Substitutions in an antibody Fv designed against chorismate mutase

The target was chorismate mutase from Theionarchaea archaeon, possibly a single domain of it: MTLKELREKIDEIDRQLLLLLEQRMVVVDDVRRIKHEQGLPIEDPEREKKVKNKKSSVLSPSDIEQIFDVIMSIAKHRQQEGL

The starting Fv, numbered sequentially along each chain, was: VH: EVQLVESGGGLVQPGGSLRLSCAASGFTVSKHYIHWVRQAPGKGLEWVAYILSLLDQTSYADSVKGRFTISADTSKNTAYLQMNSLRAEDTAVYYCARPDSDNPDPRIFAYWGQGTLVTVSS VL: DIQMTQSPSSLSASVGDRVTITCRASQSVYRFLAWYQQKPGKAPKLLIYSASNLQSGVPSRFSGSRSGTDFTLTISSLQPEDFATYYCQQHFILPPTFGQGTKVEIK

Structure prediction before any mutation:
Amino acid sequence: MTLKELREKIDEIDRQLLLLLEQRMVVVDDVRRIKHEQGLPIEDPEREKKVKNKKSSVLSPSDIEQIFDVIMSIAKHRQQEGL
Amino acid sequence: EVQLVESGGGLVQPGGSLRLSCAASGFTVSKHYIHWVRQAPGKGLEWVAYILSLLDQTSYADSVKGRFTISADTSKNTAYLQMNSLRAEDTAVYYCARPDSDNPDPRIFAYWGQGTLVTVSS
Amino acid sequence: DIQMTQSPSSLSASVGDRVTITCRASQSVYRFLAWYQQKPGKAPKLLIYSASNLQSGVPSRFSGSRSGTDFTLTISSLQPEDFATYYCQQHFILPPTFGQGTKVEIK
Repeated sequence: MTLKELREKIDEIDRQLLLLLEQRMVVVDDVRRIKHEQGLPIEDPEREKKVKNKKSSVLSPSDIEQIFDVIMSIAKHRQQEGL
Repeated sequence: EVQLVESGGGLVQPGGSLRLSCAASGFTVSKHYIHWVRQAPGKGLEWVAYILSLLDQTSYADSVKGRFTISADTSKNTAYLQMNSLRAEDTAVYYCARPDSDNPDPRIFAYWGQGTLVTVSS
Repeated sequence: DIQMTQSPSSLSASVGDRVTITCRASQSVYRFLAWYQQKPGKAPKLLIYSASNLQSGVPSRFSGSRSGTDFTLTISSLQPEDFATYYCQQHFILPPTFGQGTKVEIK
């Protein structure tokens, strides 16, 4: 297997990751709109803890926490810009 | 020019088997999503399965899971749909389809073959 | 699975008419919706994806819009080649699912 073939695999994996992140962002935007309409708190520390408490056969718990911290930070930033 | 040509359709009895082919030209089958979509006579469209050989990914509609197998042969630049335990409700024109490379969403069908008819009847 | 319901099932129109076809999703698919045209004996042809994006090579008289779970395909001035059956398809989650179709016929 060549370096080119391995890079093609990574490129397609990254495309799939980006699509999933896009879908996650639009669902999260919808959750925040519903919470605003119902007068519920935006922050939910218990929920955030559950999101970061996941397992992987490859990624460490610290890796997973860092990844989801960034994802949630970007989702919060999008809301502040009024997207 | 991207082209997809289906073949292998025909008349088969219930419980029988049939293998459909999707011959591709103008692109490499193993590097693209290949979908099968079917249309019963006078009816709408139903997604059946996809393969992405690059990542060894397949997926099937619940209606065909366990009976149909999608595969690809890179040396022939051809995808296949092996259909086993055929039922009357599998009667349809079967299309192979692929997304546009420039579109990030692989579930949008930009290129289609002309279709091949499968009739399951006693 | 997400059900896609089209209306009307058929309509009759004259060349030059403005034609509107509606598709409703059983749950939110956000903007992940495509429209296809199919003529008798032919494969479907992609017209619009992501609710409002025109596929390359498709005439600008075709447009798409979204309001919540309701989606609309509009043909601003119907041409003779536009008499066909039109399908919507959600591309949000697997399995991708299609509406039952809307047939546009000559009046």

All structures and binding changes here were predicted by a computer model that scored the interfaces, and none was measured.

1. Heavy-chain L55D+P106I was far inferior to the starting design by the score. Leu55, in CDR-H2, had rested against target Lys9, Glu12 and Ile13, and Pro106, in CDR-H3, against target Arg15. The variant could not be placed reliably, so its contacts were unknown. An aspartate near the target's Glu12 risked charge repulsion, and losing a proline may have loosened CDR-H3, but the two effects could not be separated.

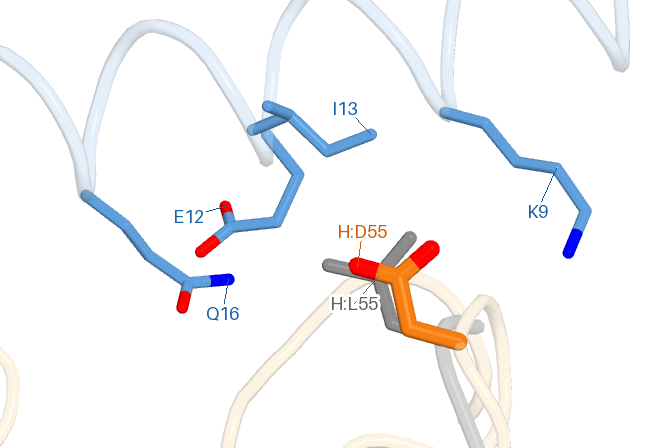
Heavy-chain L55D beside target Lys9, Glu12, Ile13 and Gln16, with the old side chain in gray, the new one in orange and target residues in blue. Each close-up shows one of several predicted models, with close polar atoms joined by dashes; only those that persist from model to model count as bonds in the text.

2. With heavy-chain Y33S+L52T, the modelled interface deteriorated sharply. Tyr33, in CDR-H1, had hydrogen-bonded to target Glu12 and Gln16, while Leu52, in CDR-H2, had packed against that same glutamate. No trustworthy binding mode emerged for the variant. Serine and threonine both carry hydroxyls but are much shorter than the residues they replaced, so together they may have left a gap around the target's Glu12.

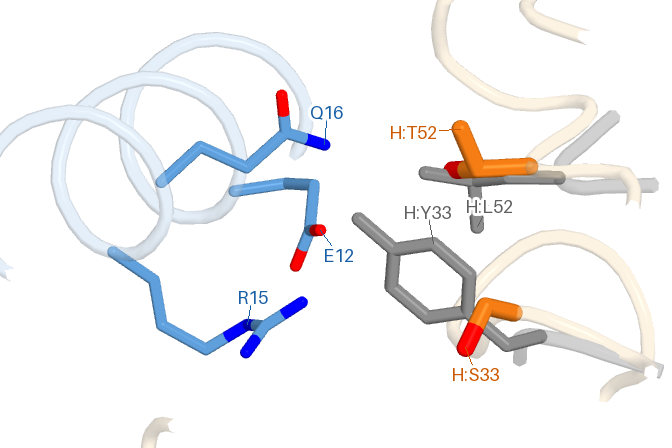
Heavy-chain Y33S+L52T with target Glu12, Arg15 and Gln16.

3. Heavy-chain D105L + light-chain L94F was expected to be a weaker binder than the starting design. Asp105, in CDR-H3, had only brushed target Arg15 and Leu19, and Leu94, in CDR-L3, had made no consistent contact. The variant's position on the target was uncertain, and such sparse original contacts did not explain the loss. Adding hydrophobic bulk at these sites brought no predicted benefit.

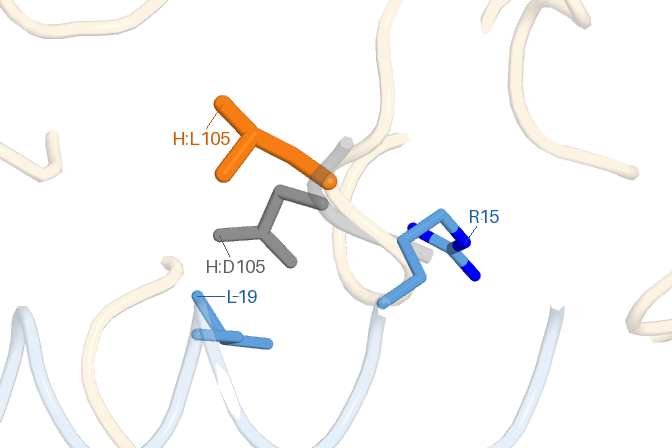
Heavy-chain D105L with target Arg15 and Leu19.

4. Heavy-chain L54W+P104E was computed to be strongly unfavorable. Leu54, in CDR-H2, had lain against target Glu8, Lys9 and Glu12, with a backbone hydrogen bond to Lys9. The backbone of Pro104, in CDR-H3, had hydrogen-bonded to target Arg15. The model found no convincing arrangement for the new complex. Tryptophan may have been too large for the leucine's place, and any attraction between the new glutamate and the target's Arg15 did not rescue the pair.

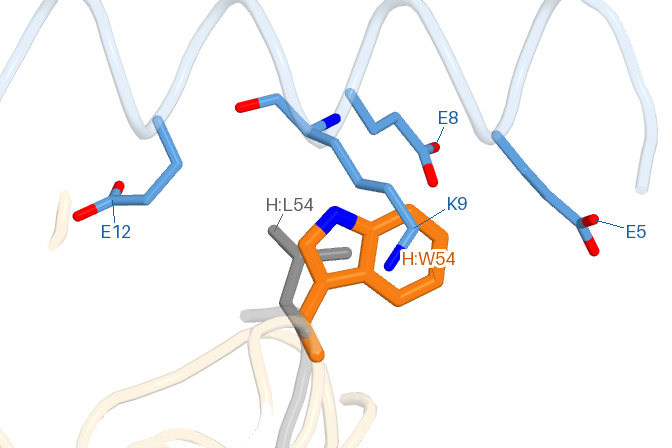
Heavy-chain L54W, laid onto the earlier design's pose, with target Glu5, Glu8, Lys9 and Glu12.

5. The score put heavy-chain K31M+L55F far below the starting design. Lys31, in CDR-H1, had packed against target Glu8 and formed a salt bridge with it, which uncharged methionine cannot do. Phenylalanine kept position 55 hydrophobic, but offered a wide, flat ring where leucine had fitted against target Lys9, Glu12 and Ile13. With no dependable model of the complex, either the lost charge or the altered shape could have been responsible.

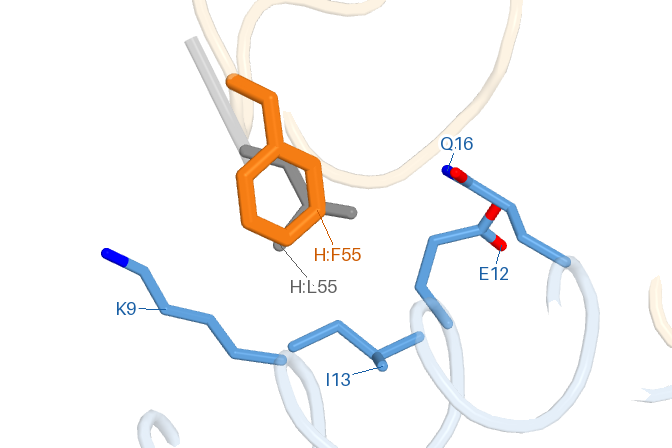
Heavy-chain L55F with target Lys9, Glu12, Ile13 and Gln16.

6. Heavy-chain P104E+D105L was inferior by the score, and the starting design remained the best design so far. This pair effectively moved a negative charge one step along CDR-H3 and removed the proline whose backbone had bonded to target Arg15. The binding mode was again unresolved. Both substitutions had appeared in earlier unfavorable pairs, but neither had been tested alone, so the blame could not be assigned.

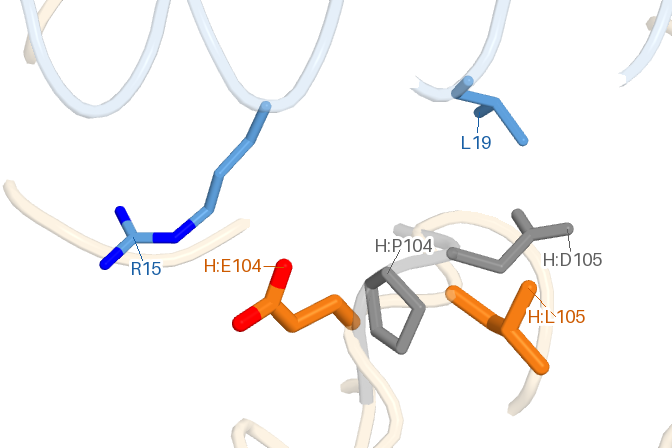
Heavy-chain P104E+D105L with target Arg15 and Leu19.

7. On its own, light-chain F92V gave a weaker predicted binder. Phe92, in CDR-L3, had packed against target Gln23 and hydrogen-bonded to it through the backbone. Valine has the same backbone groups but much less side-chain surface. Although the variant could not be positioned with confidence, the result suggested that the ring mattered, whether by covering the glutamine or by holding the loop in shape.

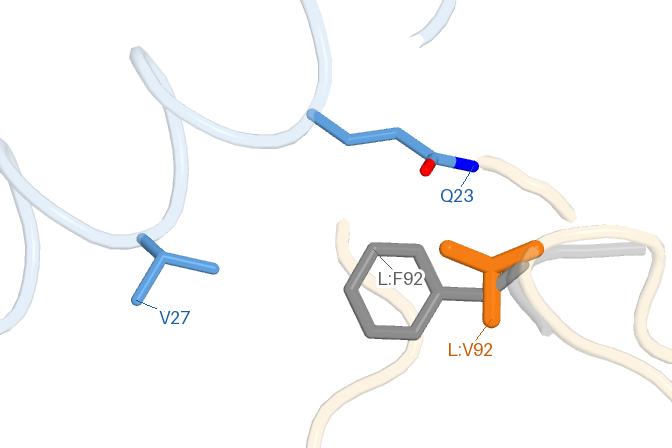
Light-chain F92V, laid onto the earlier design's pose, with target Gln23 and Val27.

8. The modelled interface improved with heavy-chain Y33H+D105N, which became the best design so far. Locally, the gain was hard to see: His33 only grazed target Glu12 and Gln16, where tyrosine had made hydrogen bonds, and Asn105 only grazed target Leu19. The new contacts lay elsewhere. Heavy-chain Pro106 packed on target Leu19, light-chain Tyr30 hydrogen-bonded to target Asp30, and light-chain Arg31 formed a salt bridge with target Glu22, although light-chain Phe32 lost its packing on target Gln23. The Fv may have settled a little differently, and shedding a negative charge may have suited this acid-rich surface. Neither substitution could be credited alone.

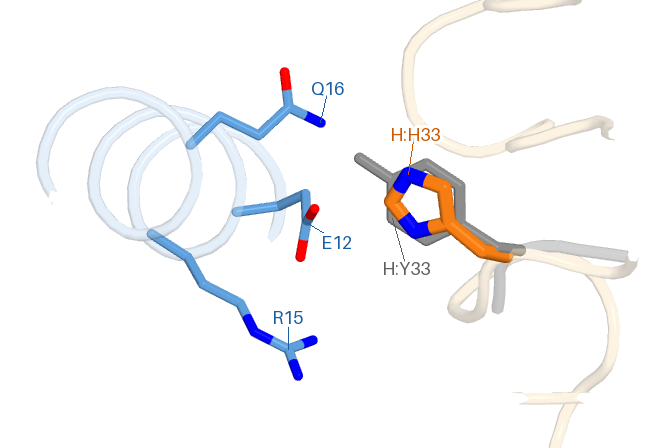
Heavy-chain Y33H with target Glu12, Arg15 and Gln16.

9. Heavy-chain D100G left the score essentially unchanged and was not kept. Asp100, in CDR-H3, had been at the very edge of contact with target Arg15, and glycine made no lasting contact. Heavy-chain Pro104 gained packing on that arginine, while the salt bridge from light-chain Arg31 to target Glu22 disappeared. The aspartate seemed dispensable, and removing a negative charge was evidently not enough in itself to help.

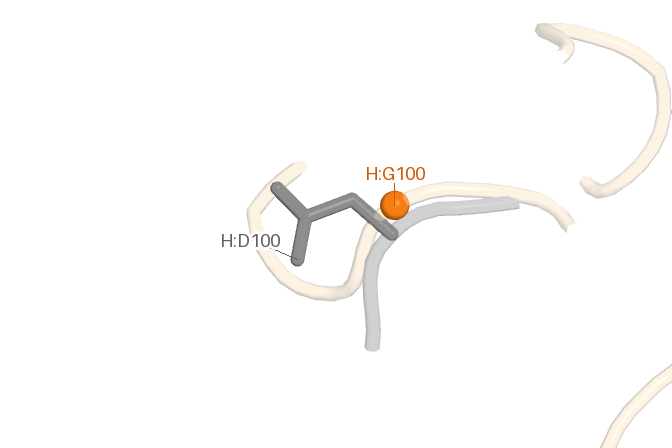
Heavy-chain D100G, with no target residue close enough to be drawn.

10. Heavy-chain L55K was expected to be a much weaker binder than the best design so far. This time the change at position 55 stood alone. Leucine had covered target Ile13 and lain along target Lys9 and Glu12, whose side chains have nonpolar stems. The lysine variant yielded no credible complex. Lysine might have paired with the target's glutamate, but it also brought a positive charge near the target's Lys9 and gave up leucine's branched hydrophobic tip. The site appeared to need a snug nonpolar fit.

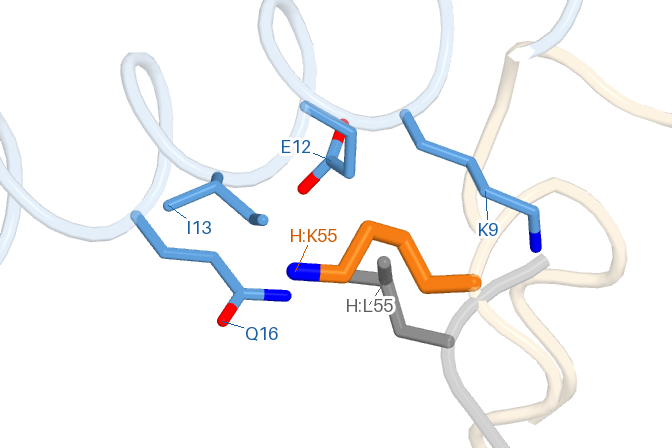
Heavy-chain L55K with target Lys9, Glu12, Ile13 and Gln16.

11. Heavy-chain L52V+L55V was computed to be unfavorable. Val52 still packed on target Glu12, as did Val55, but the latter no longer reached target Lys9 or Ile13. Heavy-chain His33 gained hydrogen bonds to target Glu12 and Arg15, and heavy-chain Leu54 shifted its packing from target Glu12 to Glu8. The light-chain Arg31 salt bridge to target Glu22 was lost. Valine's shorter reach at position 55 was a plausible cause, and the new hydrogen bonds did not make up the deficit.

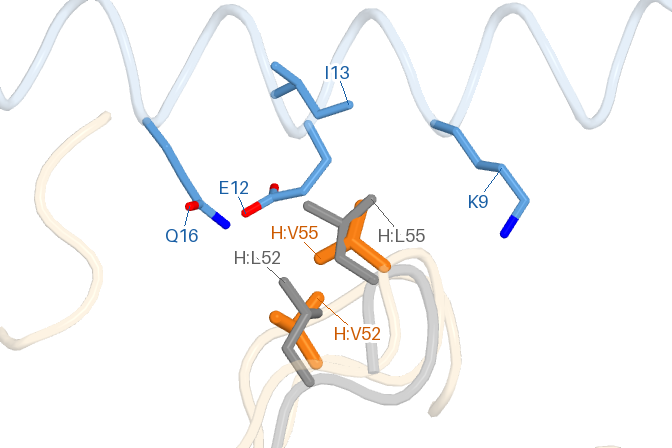
Heavy-chain L52V+L55V with target Lys9, Glu12, Ile13 and Gln16.

12. Heavy-chain R107W was computed to be about neutral, so the arginine stayed. In CDR-H3, Arg107 had made only glancing contact with target Leu19 and Gln23, and tryptophan merely skimmed Leu19. That such different side chains scored alike suggested a peripheral position, where a large ring found little to pack against.

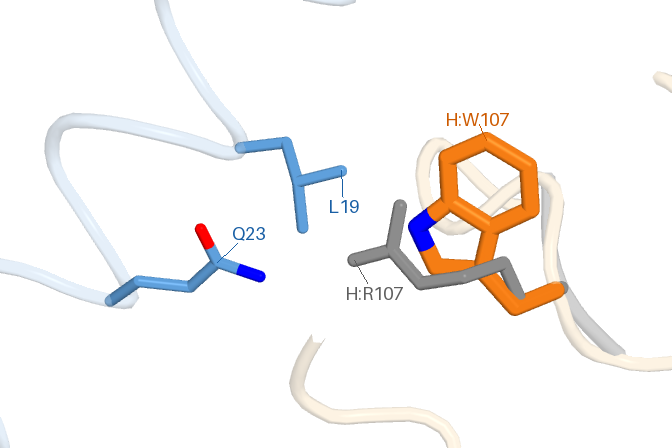
Heavy-chain R107W with target Leu19 and Gln23.

13. Heavy-chain L55N + light-chain Y30P made the modelled interface deteriorate severely. Light-chain Tyr30, in CDR-L1, had covered target Val26, Val27 and Asp30 and hydrogen-bonded to the aspartate. Proline has neither the aromatic face nor the hydroxyl for that role. Asparagine is close to leucine in size but polar, a doubtful partner for target Ile13. No reliable pose was obtained, possibly because both ends of the interface were disturbed at once.

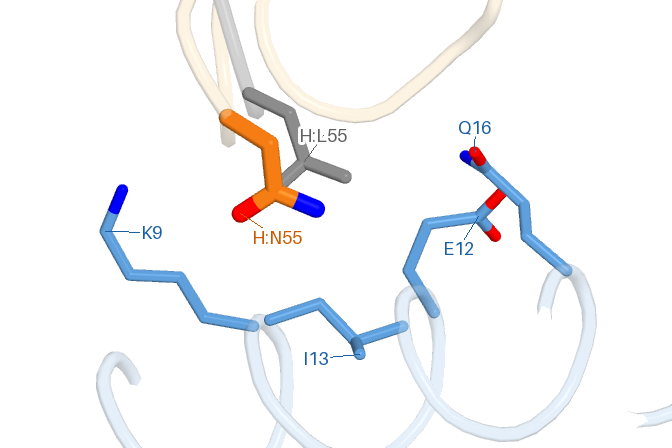
Heavy-chain L55N with target Lys9, Glu12, Ile13 and Gln16.

14. Heavy-chain P104I was superior by the score and was carried forward. In the best design so far, Pro104 had scarcely reached target Arg15 and Leu19. Isoleucine packed against target Arg15, Leu18, Leu19 and Glu22, and light-chain Phe32 also gained packing on target Val26. Because this substitution stood alone, the gain belonged to it. The likely reason was that a branched nonpolar side chain covered the target's leucine patch, which the compact proline had left largely unused.

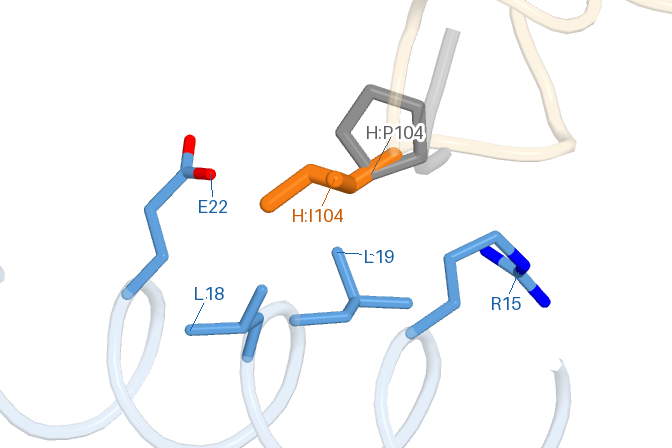
Heavy-chain P104I with target Arg15, Leu18, Leu19 and Glu22.

15. Heavy-chain I104L + light-chain Y30W scored about level with the best design so far and was not adopted. Leu104 retained target Leu18 and Leu19 but lost Arg15 and Glu22. Trp30 still covered target Val26 and Val27 and hydrogen-bonded to Asp30, though it no longer packed on it. Elsewhere, heavy-chain Leu54 gained a backbone hydrogen bond to target Lys9, and light-chain Phe32 traded target Glu22 for Gln23. Packing was lost between heavy-chain Lys31 and target Glu8, and between heavy-chain Pro106 and target Leu19. Both replacements preserved the essential chemistry, which may explain the tie, although opposing effects could have cancelled.

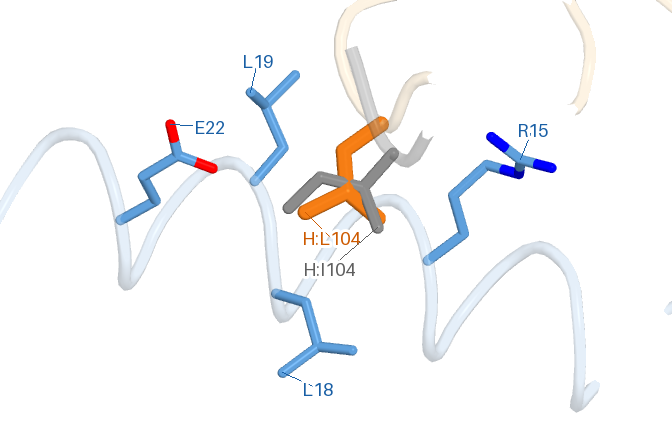
Heavy-chain I104L with target Arg15, Leu18, Leu19 and Glu22.

16. Heavy-chain N103S + light-chain F32Y was expected to be a stronger binder and was kept. Position 103, in CDR-H3, had only a marginal contact with target Arg15 before and after. In CDR-L1, Phe32 had packed on target Glu22 and Val26, whereas Tyr32 packed on Glu22 and Gln23 and added a hydrogen bond to Glu22. Heavy-chain Pro106 lost its packing on target Leu19. A hydroxyl meeting a carboxylate was the most visible explanation, but the serine's contribution was not isolated.

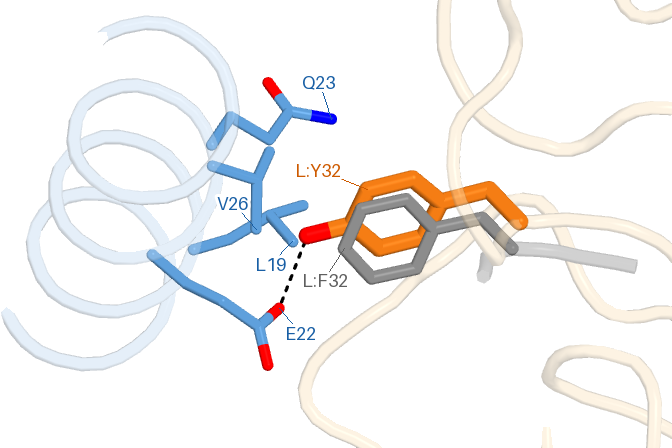
Light-chain F32Y with target Leu19, Glu22, Gln23 and Val26.

Candidate 16 was the best design overall, carrying heavy-chain Y33H+N103S+P104I+D105N and light-chain F32Y. It was far superior to the start by the score, though its predicted interface was only moderately confident.

Its sequence was: VH: EVQLVESGGGLVQPGGSLRLSCAASGFTVSKHHIHWVRQAPGKGLEWVAYILSLLDQTSYADSVKGRFTISADTSKNTAYLQMNSLRAEDTAVYYCARPDSDSINPRIFAYWGQGTLVTVSS VL: DIQMTQSPSSLSASVGDRVTITCRASQSVYRYLAWYQQKPGKAPKLLIYSASNLQSGVPSRFSGSRSGTDFTLTISSLQPEDFATYYCQQHFILPPTFGQGTKVEIK

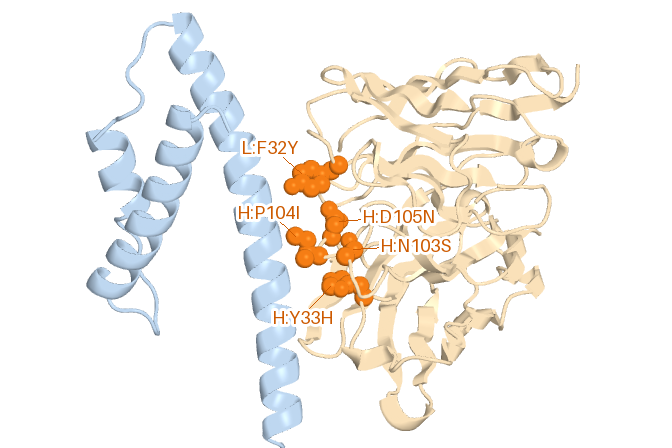
The whole final complex, with the target in pale blue, the binder in pale orange and side chains that differ from the start as orange spheres.

The predictions favored a binder that laid well-fitted nonpolar side chains along the target's helical surface, with polar partners beside them. In the heavy chain, that meant leucines at 52, 54 and 55 around target Lys9, Glu12 and Ile13, flanked by Lys31 pairing with target Glu8 (despite the like charge of target Lys4 nearby) and Gln57 hydrogen-bonding to target Gln16. Heavy-chain position 104 favored a branched hydrophobic residue on target Leu18 and Leu19, with Asn105 alongside. In the light chain, the preference was for aromatics: Tyr30 over target Val26, Val27 and Asp30, Tyr32 bonding to target Glu22, and Phe92 against target Gln23.

The clearest things to avoid, by these predictions, were lysine at heavy-chain 55 and valine at light-chain 92. Every candidate that replaced heavy-chain Leu55 fared worse, whether the newcomer was charged, polar, smaller or aromatic, though most carried a second substitution. Glutamate at heavy-chain 104 and leucine at 105 appeared only in unfavorable pairs, while the changes tried at heavy-chain 100 and 107 made little computed difference.